# Minibinder substitutions against APOBEC-3C-like

The target was the DNA dC->dU-editing enzyme APOBEC-3C-like from Hystricomorpha.

Target sequence: TFLCFEVVRQGDNRLRKGFFLNQVGPQRLHAELRFLSWFHDTWLSPYEFYQVTWYVSWSPCIECAEELTTFLANHPNVTLTIYVSRLYYHQLPAYRAGLRALAKEGACVKVMFFHDFLDCWRRFVHNGSDYFEPWDHLYQNSWDYHQILEGILK

Starting binder sequence: FLLPRSVTRRESIKYFSVLMLRAQVDEDSEESRELIRRELRRRYPDDLSDEDIEEVVRLVFIP

Co-folded model of the target and the binder:
């Protein structure tokens, strides 16, 4: 999974942006868990409030969903919004249950639409005033996944 | 581990392309991979090397 993120600390509006990739090989570590480790070790304080936004290529796997749910339960000072490009294994009950658990814990899970990709382009890409050119079929693909996600979270 | 850091223009274009293409391309096939290569060469001829494009192709299909 590819993950780009933005963290805003609400007290002083301090902003951090960045990227994580999965660590591959025998010591696999998903980008989501790499973020949590970094955020816990470098930013997290019980006296601050944080708005965390993720843009991920795949929705979280079962294990990542469990770790995220536990993390949010233990840190009510963190608000998490997750924008996903695609829903990973959305036909499988365990993956659906993972997304429902995240939402129940207060995470906002959304499928990316054109405006979300444009937002990501503007925020994370050093674009030099280049025009954002959308790829074909973006709206239909986003809408299809949106319908699936709405069905999961009901 | 890769830590969050400032990224170059080249890196930002690569990583955004992974995010965007994942939403666009369903299956991993040689046809899909060639479509990605063609579009990235057309869109970013001055920013992405052939090696960058191959990295994007690999990253798009890794779950």
């Amino acid at each position: 999974t590819f993950l780009c993120f933005e963290v805003v600390r609400q007290g002083d509006n301090r902003l951090r942006k960045g990227f994580f990739l999965n660590q591959v090989g025998p010591q696999r570590l998903h980008a989501e868990l790499r973020f949590l480790s970094w955020f816990h070790d470098t930013w997290l304080s019980p006296y601050e409030f944080y708005q965390v936004t993720w843009y991920v290529s795949w929705s979280p796997c079962i294990e990542c969903a469990e770790e995220l749910t536990t993390f949010l339960a233990n840190h009510p000072n963190v608000t998490l919004t997750i924008y996903v490009s695609r829903l990973y294994y959305h036909q499988l009950p365990a993956y659906r249950a993972g997304l429902r658990a995240l939402a129940k814990e207060g995470a906002c899970v959304k499928v990316m639409f054109f405006h979300d990709f444009l937002d990501c382009w503007r925020r994370f890409v050093h674009n030099g005033s280049d025009y954002f050119e959308p790829w074909d079929h973006l709206y239909q693909n986003s809408w299809d996944y949106h319908q699936i996600l709405e069905g999961i979270l009901k | 581990f890769l830590l969050p850091r400032s990224v170059t223009r080249r890196e930002s274009i690569k990583y955004f392309s992974v995010l965007m293409l994942r939403a666009q391309v369903d299956e991993d096939s040689e046809e899909s991979r060639e479509l990605i290569r063609r579009e990235l060469r057309r869109r970013y001829p001055d920013d992405l090397s052939d090696e960058d494009i191959e990295e994007v192709v690999r990253l798009v299909f890794i779950p």

All structures and binding effects described here were predicted by computation, not measured in a laboratory.

## The binder's helices

The first variant changed binder arginine 9 to threonine, methionine 20 to valine, leucine 21 to phenylalanine and alanine 23 to aspartate. Arg9 had paired with target Asp130, while the others lay against a patch including target Phe117 and Trp135. The predicted effect on binding was unfavorable. No reliable complex emerged to show which substitution was responsible, and the starting design remained the template, the best design so far.

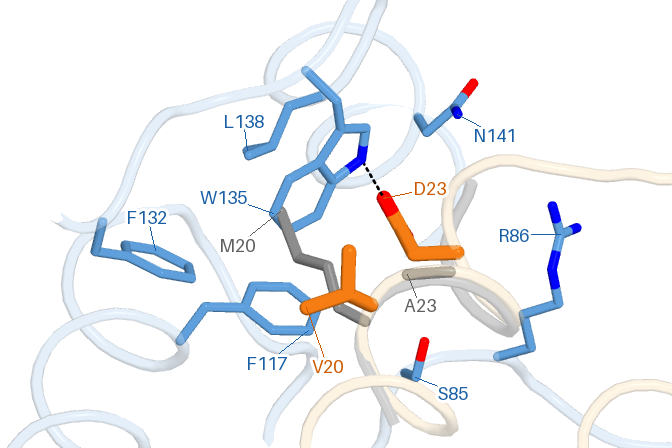
Alanine 23 to aspartate and methionine 20 to valine near target Phe117 and Trp135, with old side chains gray, new ones orange and target residues blue. In every panel, a dashed line is a polar contact in that particular model; a bond that most other predictions lack is treated as absent in the text.

Binder arginine 9 to tyrosine was combined with glutamate 39 to leucine, arginine 42 to tyrosine and arginine 43 to glutamine. Arg9 and Arg42 had formed salt bridges with target Asp130 and Glu133, and the other two had touched target Trp135. The modelled interface became weaker, and the set was dropped. The binder's placement was uncertain, but lost charge pairing was a plausible cause.

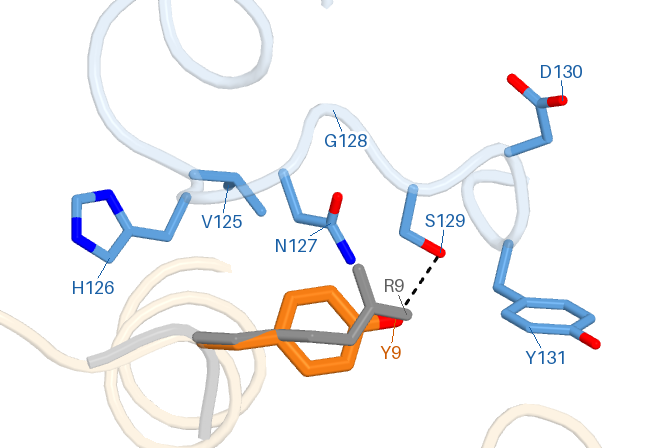
Arginine 9 to tyrosine beside target His126, Asn127 and Asp130.

## The N-terminal loop

Binder valine 7 to tryptophan enlarged a residue that rested on target Phe19 and hydrogen-bonded through its backbone to target His126. The variant was predicted to bind about as favorably as the template and was not kept. The indole also reached target Phe2, Cys4 and Phe124, so extra hydrophobic contact alone was apparently insufficient.

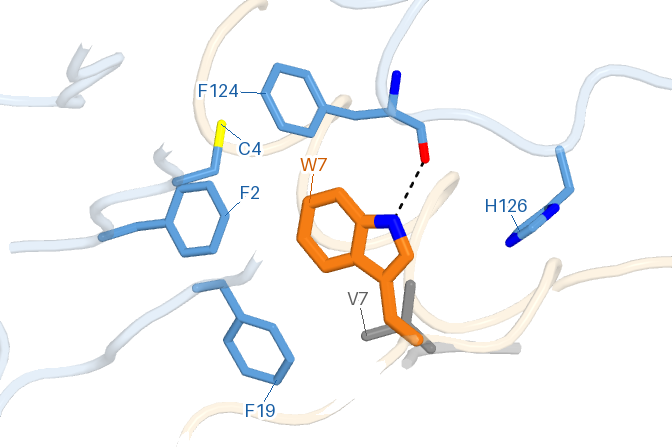
Valine 7 to tryptophan among target Phe2, Cys4, Phe19 and Phe124.

Binder leucine 2 to glutamine put a polar group where leucine had leaned on target Arg34. The model suggested that affinity stayed about where it was, and leucine was retained. Glutamine hydrogen-bonded to Arg34, a gain perhaps offset by binder Tyr15 losing contact with target Leu21.

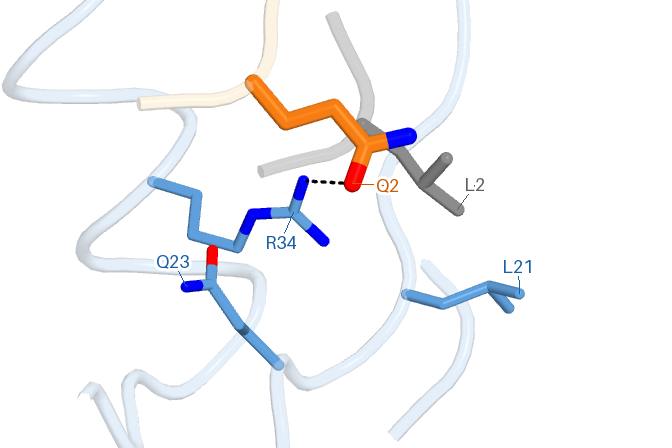
Leucine 2 to glutamine near target Leu21, Gln23 and Arg34.

Binder leucine 3 to phenylalanine replaced a residue that only grazed target Phe20 and Trp38. Predicted affinity held, leaving the template unchanged. The ring settled against Trp38 and the backbone of binder Pro4 bonded to target Arg16, seemingly to little benefit.

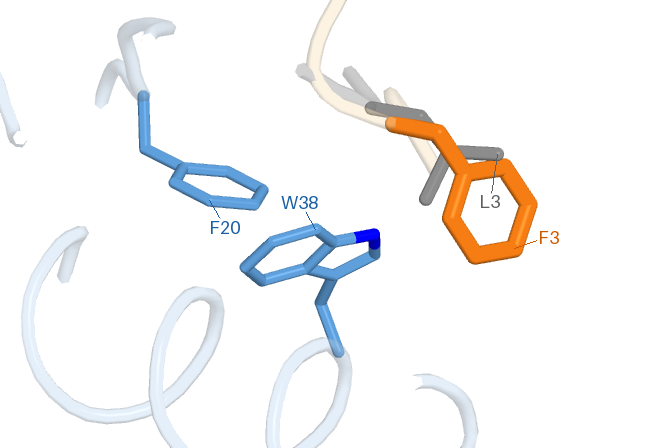
Leucine 3 to phenylalanine beside target Phe20 and Trp38.

## The target's aromatic surfaces and their edges

The next variant changed binder serine 12 to leucine, methionine 20 to leucine, glutamine 24 to asparagine and arginine 42 to asparagine. Ser12 and Gln24 had bonded to the target backbone at His126 and Asp136, Met20 had sat among target Phe117, Phe132 and Trp135, and Arg42 had paired with target Glu133. The computed verdict on binding was unfavorable, and nothing was carried forward. Lost polar contacts may have contributed, although there was no dependable structure to check.

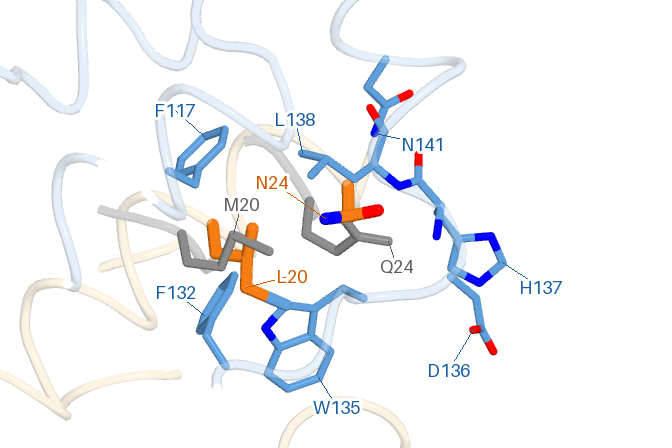
Glutamine 24 to asparagine and methionine 20 to leucine near target Phe117, Trp135 and Asp136.

Binder leucine 3 to tyrosine came with arginine 9 to lysine, leucine 21 to phenylalanine and leucine 40 to tryptophan. Leu3 had brushed target Trp38, Arg9 had bonded to target His126, Asn127 and Asp130, and the other leucines had touched target Trp135. The modelled interface became neither stronger nor weaker, so the template stood. Tyr3 met Trp38, Lys9 lost the arginine's polar bonds, and neither Phe21 nor Trp40 held a lasting contact. New binder backbone bonds to target Arg86 may have compensated.

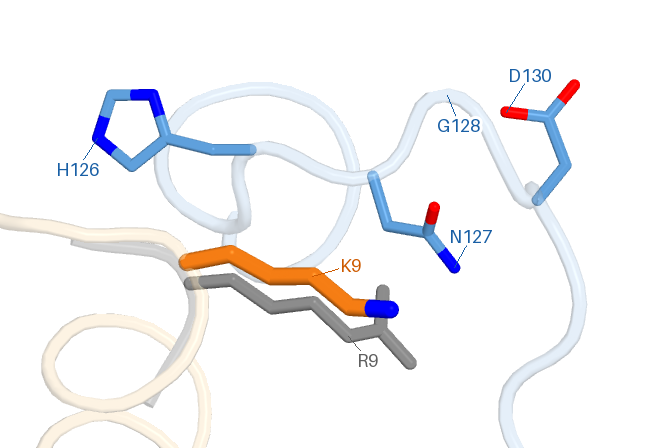
Arginine 9 to lysine beside target His126, Asn127 and Asp130.

Binder phenylalanine 1 to isoleucine altered a residue that lay on target Gln23 and made a backbone hydrogen bond to target Arg34. From simulations, the variant was expected to bind about as well as the template and was set aside. Ile1 found no stable partner, suggesting that the terminus contributed little in this arrangement.

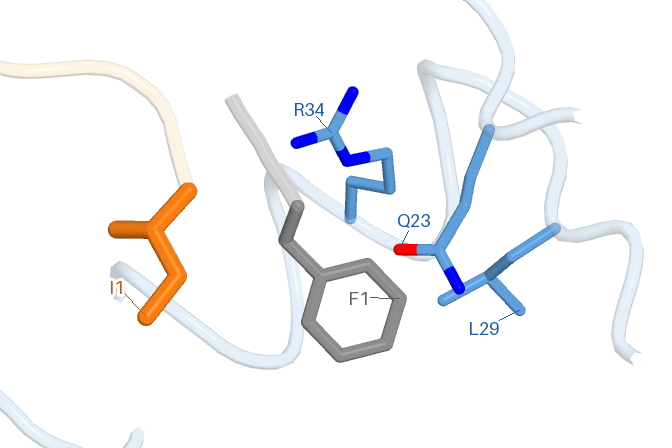
Phenylalanine 1 to isoleucine near target Gln23, Leu29 and Arg34.

Binder leucine 21 to tryptophan added bulk where leucine had touched target Trp135. The model left affinity roughly unchanged, and leucine stayed. Trp21 did not consistently reach the target, and contacts elsewhere were both gained and lost, so this position was probably peripheral.

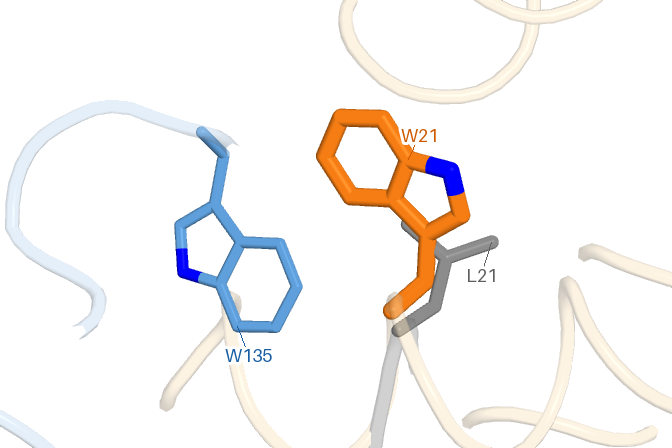
Leucine 21 to tryptophan with target Trp135.

Another variant changed binder phenylalanine 1 to glutamine, tyrosine 15 to asparagine, valine 25 to isoleucine and arginine 43 to methionine. On the target, the phenylalanine had touched Gln23, the tyrosine had covered Phe2, Phe19 and Leu21, the valine had skimmed Arg86, and the arginine had bonded to the backbone of Glu133 and Pro134. Predicted affinity decreased, and the variant was discarded. It could not be positioned reliably, but removing the tyrosine ring from a hydrophobic patch was one possible cost.

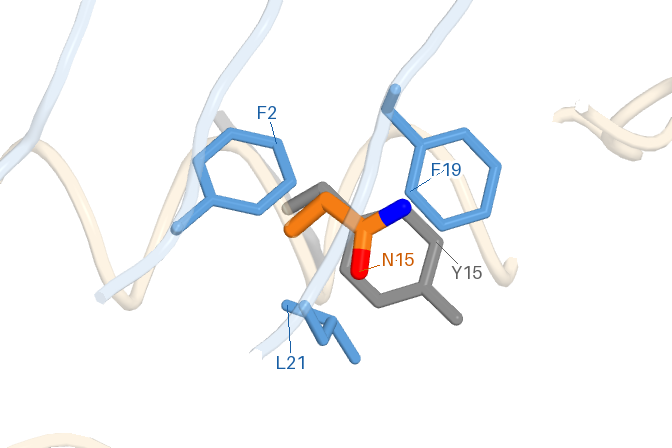
Tyrosine 15 to asparagine beside target Phe2, Phe19 and Leu21.

## The target's Arg16 strand and Phe117 region

Binder leucine 3 to aspartate introduced a negative charge where leucine had made only glancing contact with target Phe20 and Trp38. The predicted effect on binding was strongly favorable, and this variant became the template. Asp3 formed a salt bridge with target Arg16, and the loop rearranged: binder Leu2 paired backbone to backbone with target Phe19, and binder Phe1 reached target Phe20. Since aromatic residues at position 3 had brought no evident gain, the charge pair probably helped by aligning the loop along the target strand.

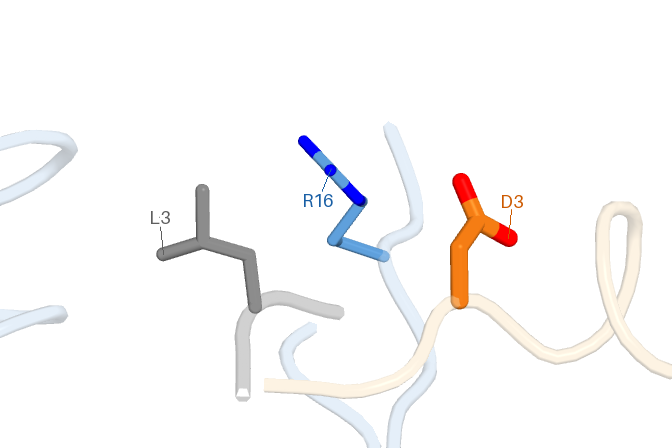
Leucine 3 to aspartate beside target Arg16, with the old binder overlaid on the new pose.

Binder phenylalanine 16 to tyrosine added a hydroxyl to a ring surrounded by target Cys120, Trp121, Val125 and Phe132. The modelled interface became weaker, and the variant was not adopted. Tyr16 kept that packing and bonded to the backbone of target Phe117, while binder Ile62 lost a backbone bond to target Thr1. These contacts did not clearly explain the result.

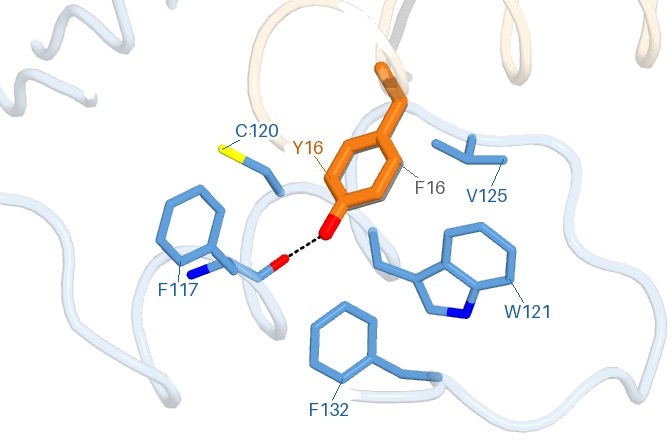
Phenylalanine 16 to tyrosine among target Phe117, Cys120, Trp121, Val125 and Phe132.

Binder alanine 23 to arginine lengthened a small residue that touched target Ser85 and Phe117 and bonded through its backbone to target Arg86. The variant was predicted to bind more favorably than the template and replaced it. Arg23 hydrogen-bonded to target Asn141 and Ser142 and to the backbone of target Ser85 and Met112, while lying against target Phe117, Trp135 and Tyr145. Its long chain apparently filled an aromatic-lined pocket and delivered the guanidinium group to hydrogen-bond acceptors beyond alanine's reach.

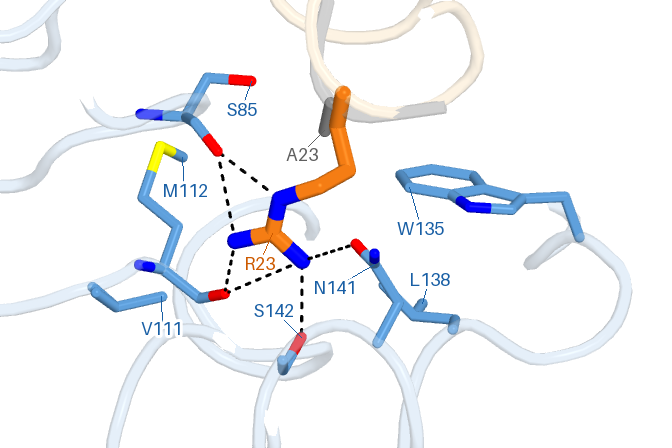
Alanine 23 to arginine among target Ser85, Met112, Trp135, Asn141 and Ser142.

Binder phenylalanine 1 to methionine was combined with proline 4 to valine, threonine 8 to serine and phenylalanine 16 to tyrosine. Phe1 had by then settled near target Phe5, Phe20 and Trp38, and Pro4 lay along target Lys17 to Phe19. Thr8 grazed target His126, and Phe16 sat against target Trp121. The model suggested higher affinity than before, and all four substitutions entered the template.

Met1 kept the aromatic contacts, Ser8 stayed marginal, and Tyr16 again bonded to the backbone of target Phe117. Val4, which has the amide hydrogen that proline lacks, gained a backbone bond with Lys17. Longer strand pairing was a plausible benefit, but no substitution could be credited separately, and Tyr16 alone had been unfavorable in an earlier template.

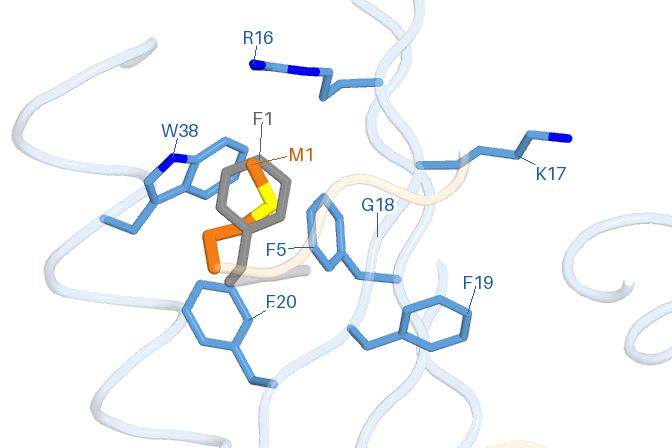
Phenylalanine 1 to methionine near target Phe5, Phe20 and Trp38.

Binder arginine 23 to asparagine shortened the side chain that reached target Met112, Trp135 and Tyr145. Predicted affinity decreased sharply, so arginine stayed. Asn23 still bonded to target Ser85 and Ser142 but lost those more distant contacts, and binder Leu19 lost packing against target Ser57 and Ser85. The pocket seemed to need arginine's length, and perhaps its charge, as well as polarity.

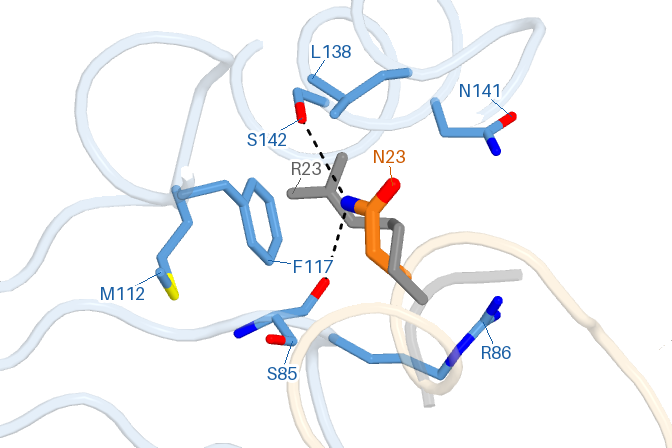
Arginine 23 to asparagine among target Ser85, Met112, Phe117 and Ser142.

## Packing around target Phe19 and Phe20

Binder leucine 2 to phenylalanine enlarged a residue that rested on target Phe19 and paired with its backbone. The computed effect on binding was neutral, and leucine was kept. The ring preserved both interactions and also touched target Leu21, suggesting that backbone pairing mattered more here than side-chain size.

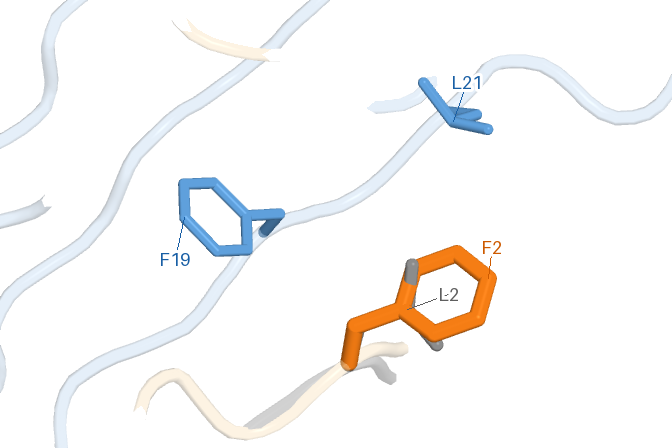
Leucine 2 to phenylalanine beside target Phe19 and Leu21.

A combined variant changed binder methionine 1 to phenylalanine, valine 4 to phenylalanine, tyrosine 15 to arginine and isoleucine 62 to threonine. Their target partners had included Trp38 for the methionine, Lys17 and Phe124 for the valine, Phe2, Phe19 and Leu21 for the tyrosine, and Trp58 for the isoleucine's backbone. The variant was predicted to bind far less favorably than the template and was rejected. Binder Phe1 kept similar contacts and Phe4 added target Val125 and His126, but Arg15 lost target Leu21 and Thr62 lost the bond to Trp58. Charge on a hydrophobic patch, crowding at position 4 or a loosened C-terminus could each have contributed.

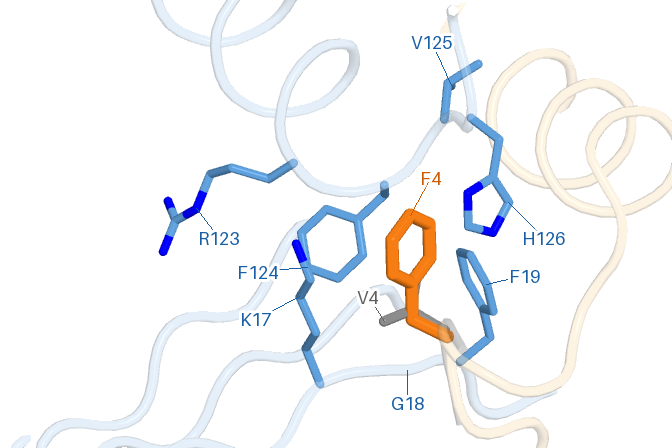
Valine 4 to phenylalanine among target Lys17, Phe19, Phe124 and His126.

Binder methionine 1 to leucine placed a branched side chain where methionine had met target Phe5, Phe20 and Trp38. The modelled complex was less favorable than the template's, so methionine was retained. Leucine touched the same residues, leaving the cause unclear, although methionine's flexibility may have allowed a closer fit.

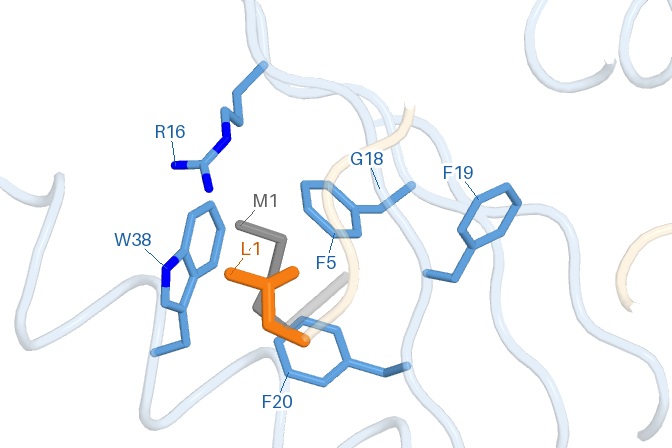
Methionine 1 to leucine near target Phe5, Phe20 and Trp38.

## The whole interface

The best design carried phenylalanine 1 to methionine, leucine 3 to aspartate, proline 4 to valine, threonine 8 to serine, phenylalanine 16 to tyrosine and alanine 23 to arginine. It was predicted to bind far better than the starting binder, with a confidently modelled interface.

Final binder sequence: MLDVRSVSRRESIKYYSVLMLRRQVDEDSEESRELIRRELRRRYPDDLSDEDIEEVVRLVFIP

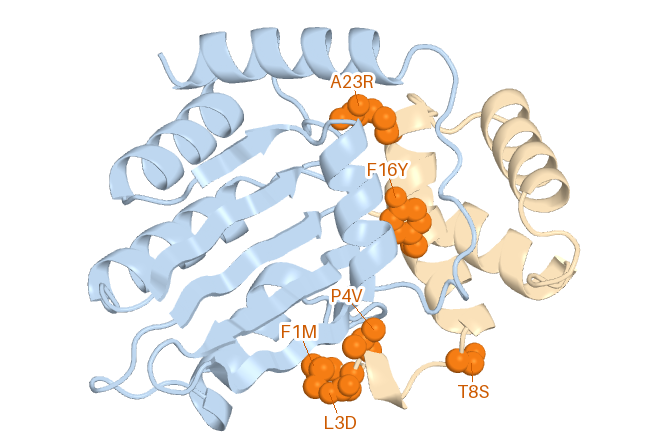
The final complex, with the target pale blue, the binder pale orange and side chains that differ from the start as orange spheres.

The predictions most clearly favored aspartate at binder position 3, facing target Arg16, and arginine at position 23, reaching toward target Met112 and Ser142. They also favored methionine over leucine at position 1, in a loop whose residues 2 and 4 paired with the target backbone. Binder Tyr15, an aromatic residue at 16, Leu19 and Met20 supplied hydrophobic packing. Binder Arg9, Asp26 and Arg42 matched target Asp130, Arg86 and Glu133, although their individual contributions were not isolated.

Extra aromatic bulk at binder positions 2, 3, 7 and 21 brought no predicted gain. The predictions argued against shortening Arg23 and, less certainly because the substitutions came in groups, against replacing Tyr15 with a nonaromatic polar residue or stripping several polar contacts from the helices at once.